The target, a LIM zinc-binding domain-containing protein: MGLFSRKPSFCTICDKELTHKHKPKREWNIKGPLCGECHFEKQKEYYEGKVRQPCVECGKTQKITDLWEPRWQWDMEGLLCKPCFDKKEESHGKKKNFCSLCGGKMGLIRYNPKGKWKIDGQLCRKCWDEKKAELG

The starting design, a 68-residue minibinder: QSVAERIINLSPSQRAELVKNAKKISVKAAIFLAFILEDDGEISKEVLEKAVKYHSEVFKRALKKLNQ

The predicted pose of the binder on its target:
């Protein structure tokens, strides 16, 4: 006699009969098991909708989907809000267009410092020639 | 052996290092990976396979760094 009929388990969200019960995270407020697909989708939904991080520059906390990955050239660890990303992008572009020594605006012709000079960025002709004379 | 199978077989300290390596590539992907791995090591292969598809290049590259 006993309980020969096994009680089937169903996904709390999609009602699919379960072969494996996935336990929802506590913060999802779902009472009951999930199938793998619904569990993954809830992870993604929570990550995109509820996870917040501070901007590494200004500290403003926003949803992760509203934050921007810094460009690799900026050597930053963290995420940026849109305004800080835009400021950094503008500053980086400005840096590329101006001589690293005198700050003068450079046109199409730009000069790379020699490695031994240990100067970041590019130089105008005048500053390149002066450094060449000074350091070889 | 799939990326998911390699991650499932990692120790807790290796999983922490995996998240650290992922963060050097994409902070967003690293945060998601940390969320997936918080399940006290009872993550099913099915769930992890889907997570890997979501951020496949980052997780693959981060795993590569674990093996030196």
């Amino acid at each position: 006699m006993g309980l020969f009929s096994r009680k089937p388990s169903f996904c709390t969200i999609c009602d699919k009969e379960l072969t494996h019960k996935h336990k929802p995270k506590r913060e999802w407020n779902i009472k009951g098991p999930l199938c793998g697909e619904c569990h993954f989708e809830k992870q993604k939904e929570y990550y995109e909708g509820k996870v917040r991080q501070p901007c590494v520059e200004c500290g403003k906390t926003q949803k992760i989907t509203d934050l921007w990955e810094p460009r690799w050239q900026w050597d930053m660890e963290g995420l940026l809000c849109k305004p800080c990303f835009d400021k950094k992008e503008e500053s980086h572009g400005k840096k590329k267009n101006f001589c690293s020594l005198c700050g003068g605006k450079m046109g199409l012709i730009r000069y790379n410092p020699k490695g031994k000079w240990k100067i970041d960025g590019q130089l105008c002709r005048k500053c390149w020639d002066e450094k060449k004379a000074e350091l070889g | 052996q799939s990326v998911a199978e390699r991650i499932i077989n990692l120790s807790p300290s290796q999983r922490a290092e995996l998240v650290k390596n992922a963060k050097k590539i994409s902070v967003k992907a690293a945060i998601f990976l940390a969320f997936i791995l918080e399940d006290d090591g009872e993550i099913s292969k099915e769930v992890l396979e889907k997570a890997v598809k979501y951020h496949s290049e980052v997780f693959k590259r981060a795993l590569k760094k674990l093996n030196q």

The site centred on a helical stretch of the target bearing Phe40, Gln43, Tyr46 and Tyr47, along with loop residues including His22, Lys25, Glu69 and Leu79. The binder met it with its third and fourth helices and the loops leading into them. Each design was made from the best so far, the incumbent, and compared with it. All structures and binding outcomes here were computed, and none was measured.

## Design 1: Arg6Gln, Ile36Phe, Glu38Lys

In the starting binder, Ile36 rested against the target's Gln43, Glu38 grazed the target's Lys25, and Arg6 had no steady contact. With Arg6Gln, Ile36Phe and Glu38Lys, predicted binding was stronger, and this became the incumbent. Phe36 reached the target's Phe40 as well as Gln43, while Gln6 and Lys38 made no lasting contact. Added aromatic packing is the likeliest explanation, though the changes were not tested separately.

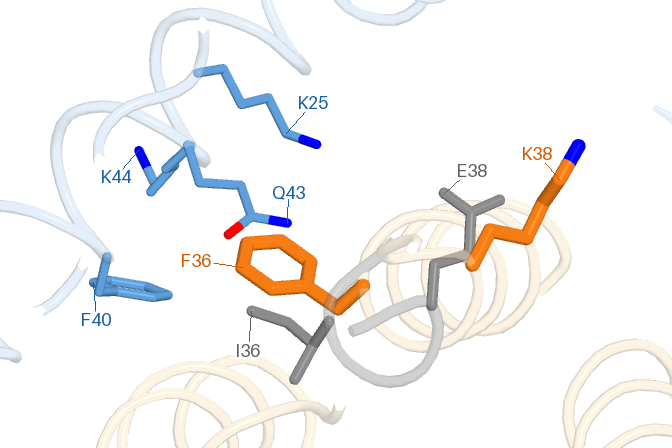
Ile36Phe and Glu38Lys near target Lys25, Phe40 and Gln43, with old side chains gray, new ones orange and target residues blue. These views use one predicted model apiece and draw its polar contacts as dashes; a bond that most other predictions lack is treated as absent in the text.

## Design 2: Val27Pro, Phe35Asp

Val27Pro replaced a valine that lay against the target's Gly78 and Leu79 and made a backbone hydrogen bond to its Glu69. Phe35Asp removed a ring nestled among target Gln43, Tyr46, Tyr47 and Val51. The pair underperformed in silico. Proline, which has no backbone NH, kept the packing but lost the bond, and Asp35 hardly reached the target. Either loss could have mattered.

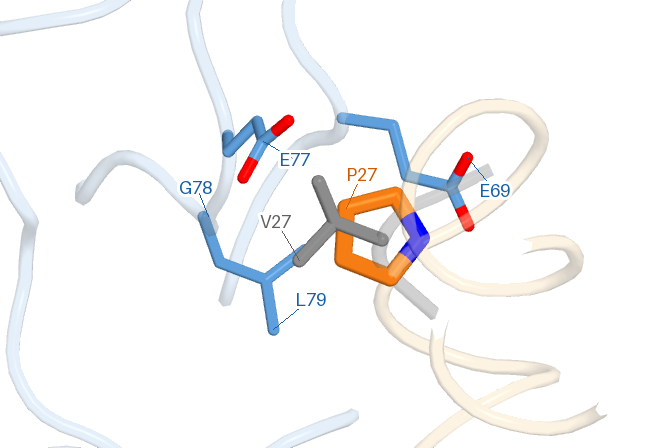
Val27Pro beside the target's Glu69, Gly78 and Leu79.

## Design 3: Val27Thr, Phe36Asp

Val27Thr altered the same valine, while Phe36Asp replaced the ring lying on target Phe40 and Gln43. This design was expected to be a weaker binder. Thr27 preserved the valine's contacts and added a hydrogen bond to the target's Gly78 backbone. Asp36 bonded to Gln43 but left Phe40, suggesting that new polar contacts did not make up for lost aromatic packing.

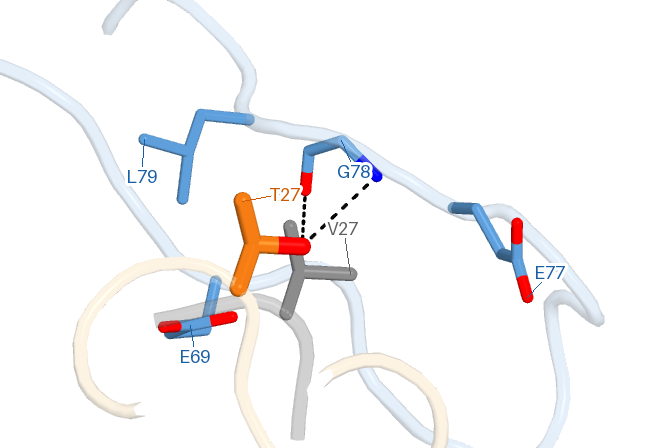
Val27Thr with target residues Glu69, Gly78 and Leu79.

## Design 4: Ile31Pro, Phe32Ile

Ile31Pro and Phe32Ile changed neighbours in the binder's third helix, where Ile31 touched target Gln53 and Ile64 and Phe32 touched target Tyr47. Predicted binding was far weaker. The binder could not be placed reliably, leaving no contacts to interpret. Proline may have disrupted the helix, and losing the ring may have compounded the damage.

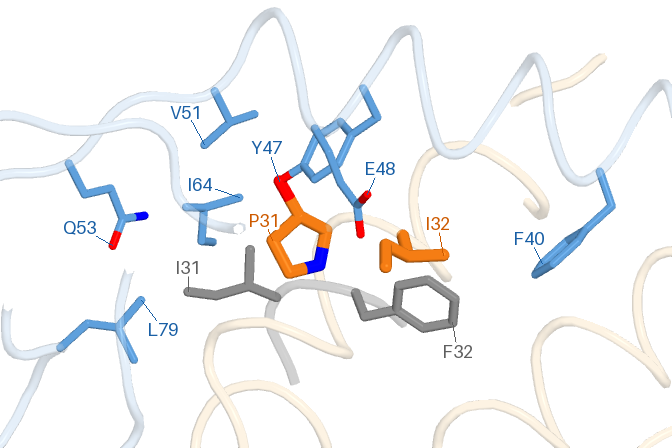
Ile31Pro and Phe32Ile among target Tyr47, Gln53 and Ile64.

## Design 5: Phe32Leu, Ala51Arg

Phe32Leu exchanged the ring on the target's Tyr47 for an aliphatic group, and Ala51Arg enlarged a small residue touching the target's Phe40. The result was far inferior by the score and gave no trustworthy model of the complex. A long, charged arginine might have crowded Phe40, but the leucine could also have been responsible.

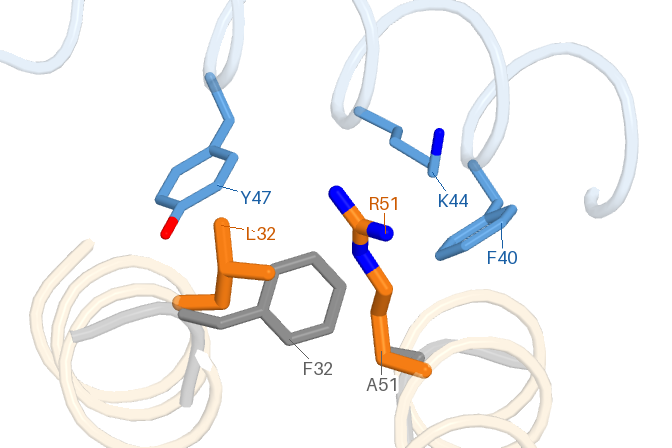
Ala51Arg and Phe32Leu laid onto the incumbent's pose, near target Phe40, Lys44 and Tyr47.

## Design 6: Phe32Leu, Lys50Arg

Phe32Leu returned alongside Lys50Arg, which replaced a lysine lying along target Gly36, Glu37 and Phe40. This design underperformed badly in silico. Yet Leu32 still touched the target's Tyr47, and Arg50 kept the lysine's partners, so the contacts did not explain the drop. The recurrence of Phe32Leu cast suspicion on losing the ring, without proving it.

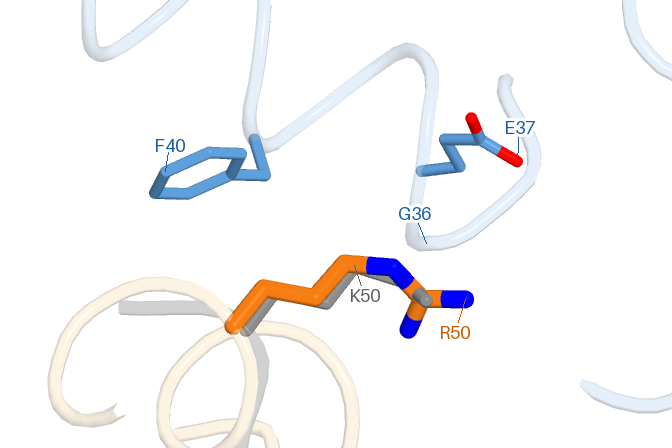
Lys50Arg near target Gly36, Glu37 and Phe40, with the old binder laid onto the new pose.

## Design 7: Ala51Ile, Tyr54Asp

Ala51Ile and Tyr54Asp changed residues that both leaned on the target's Phe40, with the tyrosine also reaching its Lys44. Predicted binding weakened. Ile51 stayed on Phe40, but Asp54 only brushed Lys44. An opposite charge near that lysine was apparently a poor substitute for the tyrosine's broad surface, although the bulkier isoleucine may have contributed.

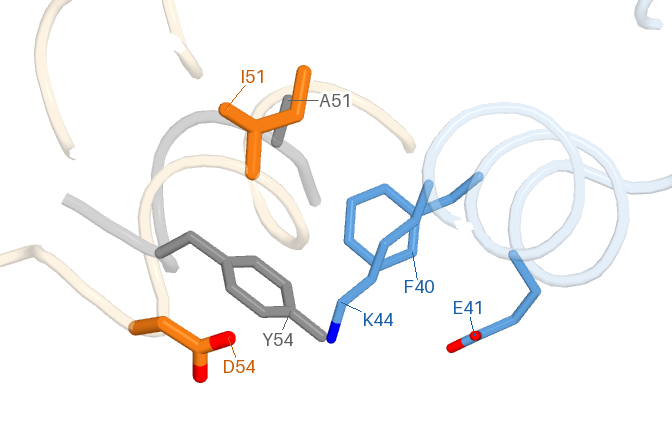
Tyr54Asp and Ala51Ile beside target Phe40, Glu41 and Lys44.

## Design 8: Lys23Arg, Phe36Leu

Lys23Arg changed a residue that skimmed the target's Glu77, and Phe36Leu replaced the ring on target Phe40 and Gln43. By the score, the design was inferior. Arg23 remained peripheral, while Leu36 touched only Gln43, as the original isoleucine had. Hydrophobicity alone seemed insufficient here if the side chain did not also reach Phe40.

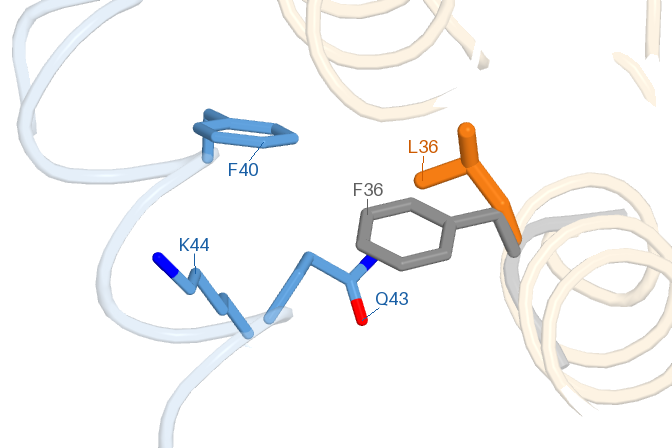
Phe36Leu facing the target's Phe40, Gln43 and Lys44.

## Design 9: Lys28Ala, Val47Ser

Lys28Ala shortened a lysine that hydrogen-bonded to the target's Leu67 backbone, touched its Leu79 and made a backbone bond to its Glu69. Val47Ser replaced a valine on target Phe40. The variant was expected to be a much weaker binder, and its position on the target was uncertain. Trimming side chains in separate parts of the interface probably removed too much support.

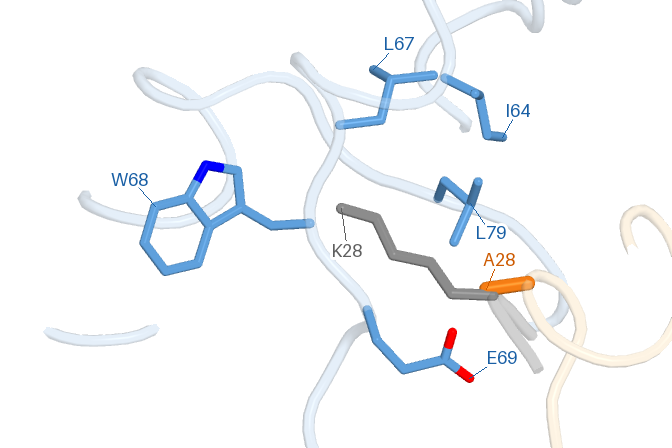
Lys28Ala near target Ile64, Leu67, Glu69 and Leu79.

## Design 10: Phe36Tyr, Val47Ala

Phe36Tyr added a hydroxyl and Val47Ala removed bulk, both at positions touching the target's Phe40. Predicted binding was much weaker. Tyr36 retained only target Gln43, and Ala47 met target His22 and Gly36 instead. Neither now covered Phe40, a plausible reason for the decline. An aromatic ring at binder position 36 evidently did not guarantee that contact.

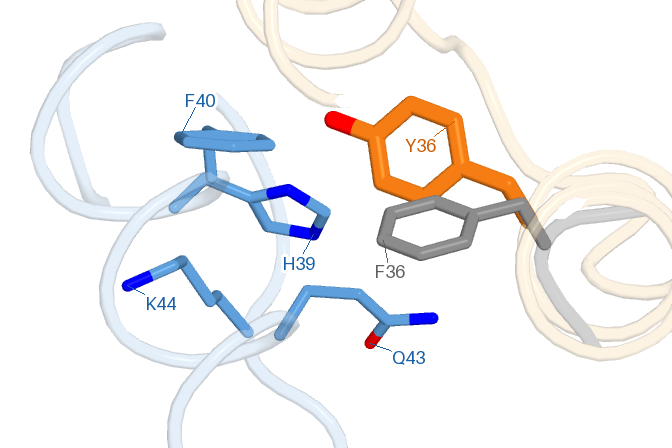
Phe36Tyr alongside target His39, Phe40 and Gln43.

## Design 11: Phe32Ile, Asp39Glu, Ser44Thr

This design combined Phe32Ile, Asp39Glu and Ser44Thr. The phenylalanine had rested on target Tyr47, the aspartate had grazed target Lys25, His39 and Gln43, and the serine had hydrogen-bonded to target His22. It was far inferior by the score, with no dependable pose. The latter two changes were conservative, so suspicion again fell on losing Phe32, though that change was not isolated.

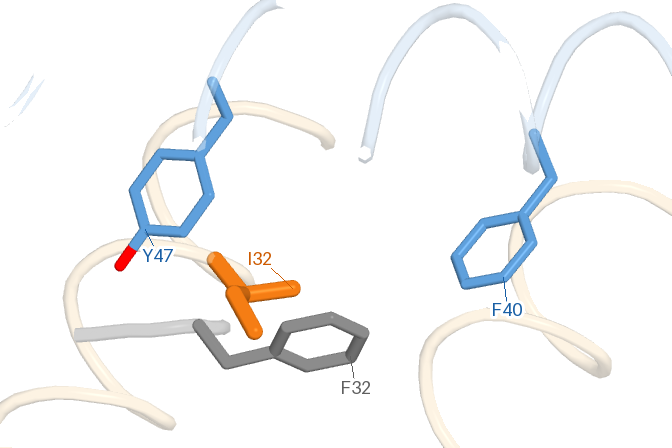
Phe32Ile with the target's Phe40 and Tyr47.

## Design 12: Val52Ile, Lys65Glu

Val52Ile and Lys65Glu altered residues in the binder's fourth and fifth helices, neither in steady contact with the target. The design outperformed the incumbent in silico and took its place. The new residues also stayed off the interface. Elsewhere, binder Phe32 gained target Phe40, binder Ile43 met target Gln43, and binder Glu46 traded target Gly36 for a hydrogen bond to His22. Binder Ile31 lost target Ile64. The helices may have settled differently, but any benefit appeared indirect.

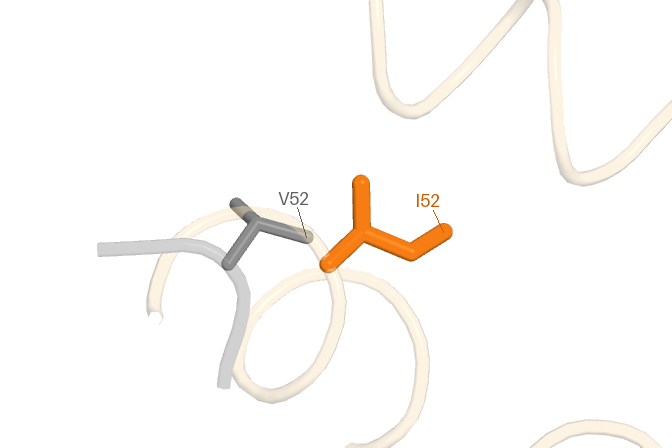
Val52Ile, with no target residue close enough to draw.

## Design 13: Lys28Asn, Ser44Thr

Lys28Asn shortened the lysine contacting target Leu67, Glu69 and Leu79, while Ser44Thr modified the serine bonded to target His22. Against the new incumbent, predicted binding was weaker. Thr44 kept its hydrogen bond and added packing, but Asn28 retained only the backbone bond to Glu69. Lysine's long reach was probably what was missing.

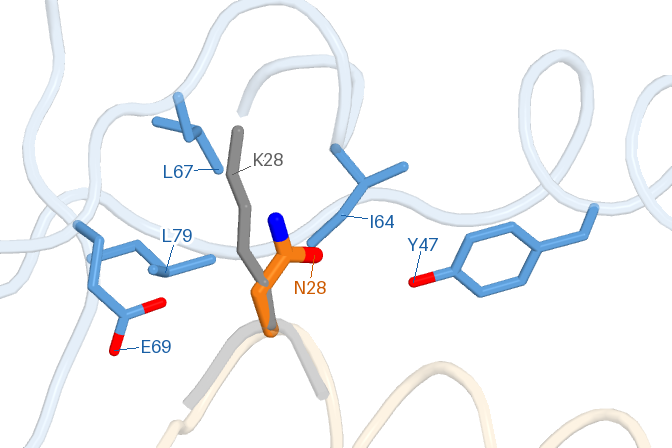
Lys28Asn beside target Leu67, Glu69 and Leu79.

## Design 14: Phe35Met, Glu46His, Lys50Gly

Phe35Met replaced the ring beside target Tyr46 and Tyr47, and Glu46His changed a hydrogen-bond partner of target His22. Lys50Gly removed a side chain that lay along target Gly36, Glu37 and Phe40 and formed a salt bridge with Glu37. The combination underperformed heavily in silico. Met35 kept the ring's partners, but His46 lost the bond and Gly50 scarcely touched Phe40. Glycine may have cost helix stability as well as the lysine's contacts.

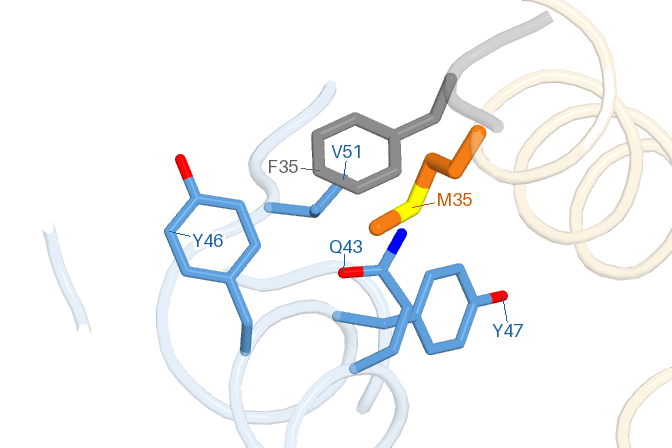
Phe35Met among target Gln43, Tyr46, Tyr47 and Val51.

## Design 15: Phe35Asp, Glu46Gln

Phe35Asp and Glu46Gln revisited the ring on the target's tyrosines and the glutamate bonded to its His22. This was expected to be a far weaker binder. Asp35 made hydrogen bonds to target Lys25 and Gln43 but abandoned Tyr46, Tyr47 and Val51, while Gln46 had no lasting partner. As in design 2, a short, charged side chain seemed poorly suited to this largely nonpolar patch.

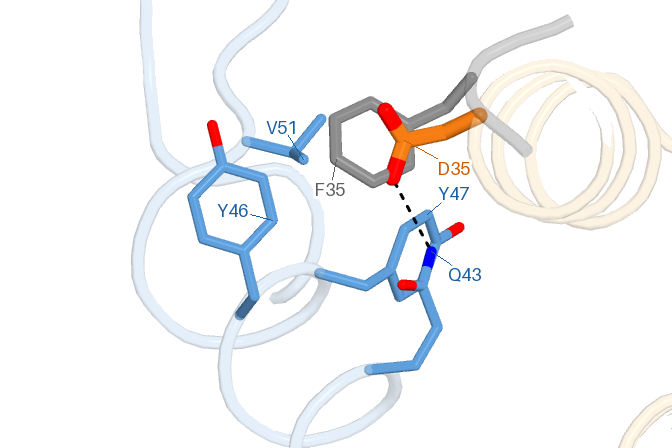
Phe35Asp facing target Gln43, Tyr46, Tyr47 and Val51.

## Design 16: Ser26Lys, Phe36His

Ser26Lys replaced a loop serine hydrogen-bonded to the target's Glu69, and Phe36His put a more polar ring at the position touching its Phe40 and Gln43. Predicted binding was far weaker, and no reliable arrangement emerged. Losing the serine's short-range bond or the phenylalanine's nonpolar face could each have hurt.

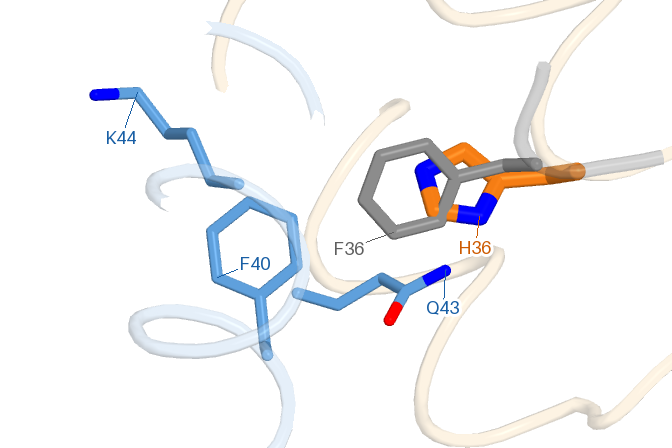
Phe36His laid onto the incumbent's pose, near target Phe40, Gln43 and Lys44.

## Design 17: Phe36Val, Asp39Tyr, Lys50Pro

Phe36Val and Lys50Pro changed residues covering the target's Phe40. Asp39Tyr replaced an aspartate that now formed a salt bridge with target Lys25 and a hydrogen bond with target Gln43. By the score, the result was far inferior. Tyr39 spread across target Lys25, Trp28, Gln43 and Tyr46, but Val36 left Phe40, and the salt bridges to target Lys25 and Glu37 disappeared from the changed positions. Those losses, plus a proline within a helix, probably outweighed the new packing.

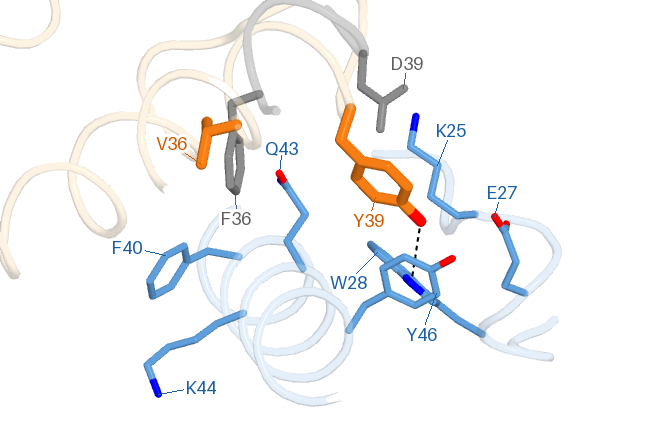
Asp39Tyr and Phe36Val near target Lys25, Trp28, Phe40, Gln43 and Tyr46.

## Design 18: Ile8Leu, Glu49Lys

Ile8Leu and Glu49Lys changed residues in the binder's first and fourth helices that had no persistent target contact. Predicted binding was stronger, and both changes were kept. Neither new residue engaged the target, so the contacts offered no explanation. An effect on the binder's own fold or charge was possible.

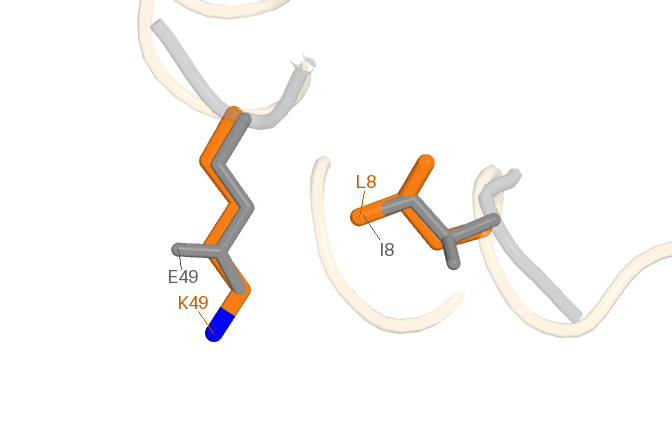
Ile8Leu and Glu49Lys, with no target residue near enough to show.

## What this target wants

The best overall was design 18: QSVAEQILNLSPSQRAELVKNAKKISVKAAIFLAFFLKDDGEISKEVLKKAIKYHSEVFKRALKELNQ

It carried Arg6Gln, Ile36Phe and Glu38Lys from design 1, Val52Ile and Lys65Glu from design 12, and its own Ile8Leu and Glu49Lys. Its predicted binding was far stronger than the starting design's, with a confidently modelled interface. Of the new residues, only Phe36 steadily touched the target.

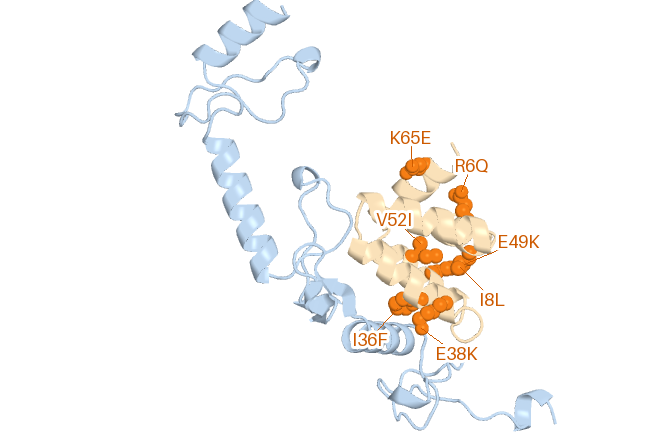
The final complex, with the target pale blue, the binder pale orange and side chains that differ from the start as orange spheres.

The predictions favored an aromatic core, with binder Phe32, Phe36 and Tyr54 around the target's Phe40, supported by binder Val47, and with binder Phe35 against target Tyr46, Tyr47 and Val51. They also favored long lysines at binder positions 28 and 50, the first reaching the target's backbone at Ile64 and Leu67, the second pairing with its Glu37. Around these, binder Ser26 and the backbone of Val27 bonded to target Glu69, binder Ser44 and Glu46 bonded to target His22, and the binder's acidic Asp39 and Glu42 paired with target Lys25.

Because changes came in groups, lessons about single positions remain inferences. Still, the predictions went against designs that replaced the core rings, shortened those lysines, or put proline or glycine into the contacting helices, sometimes despite new hydrogen bonds. They favored keeping the target's Phe40 well covered, preserving the surrounding polar contacts, and making further changes away from the interface.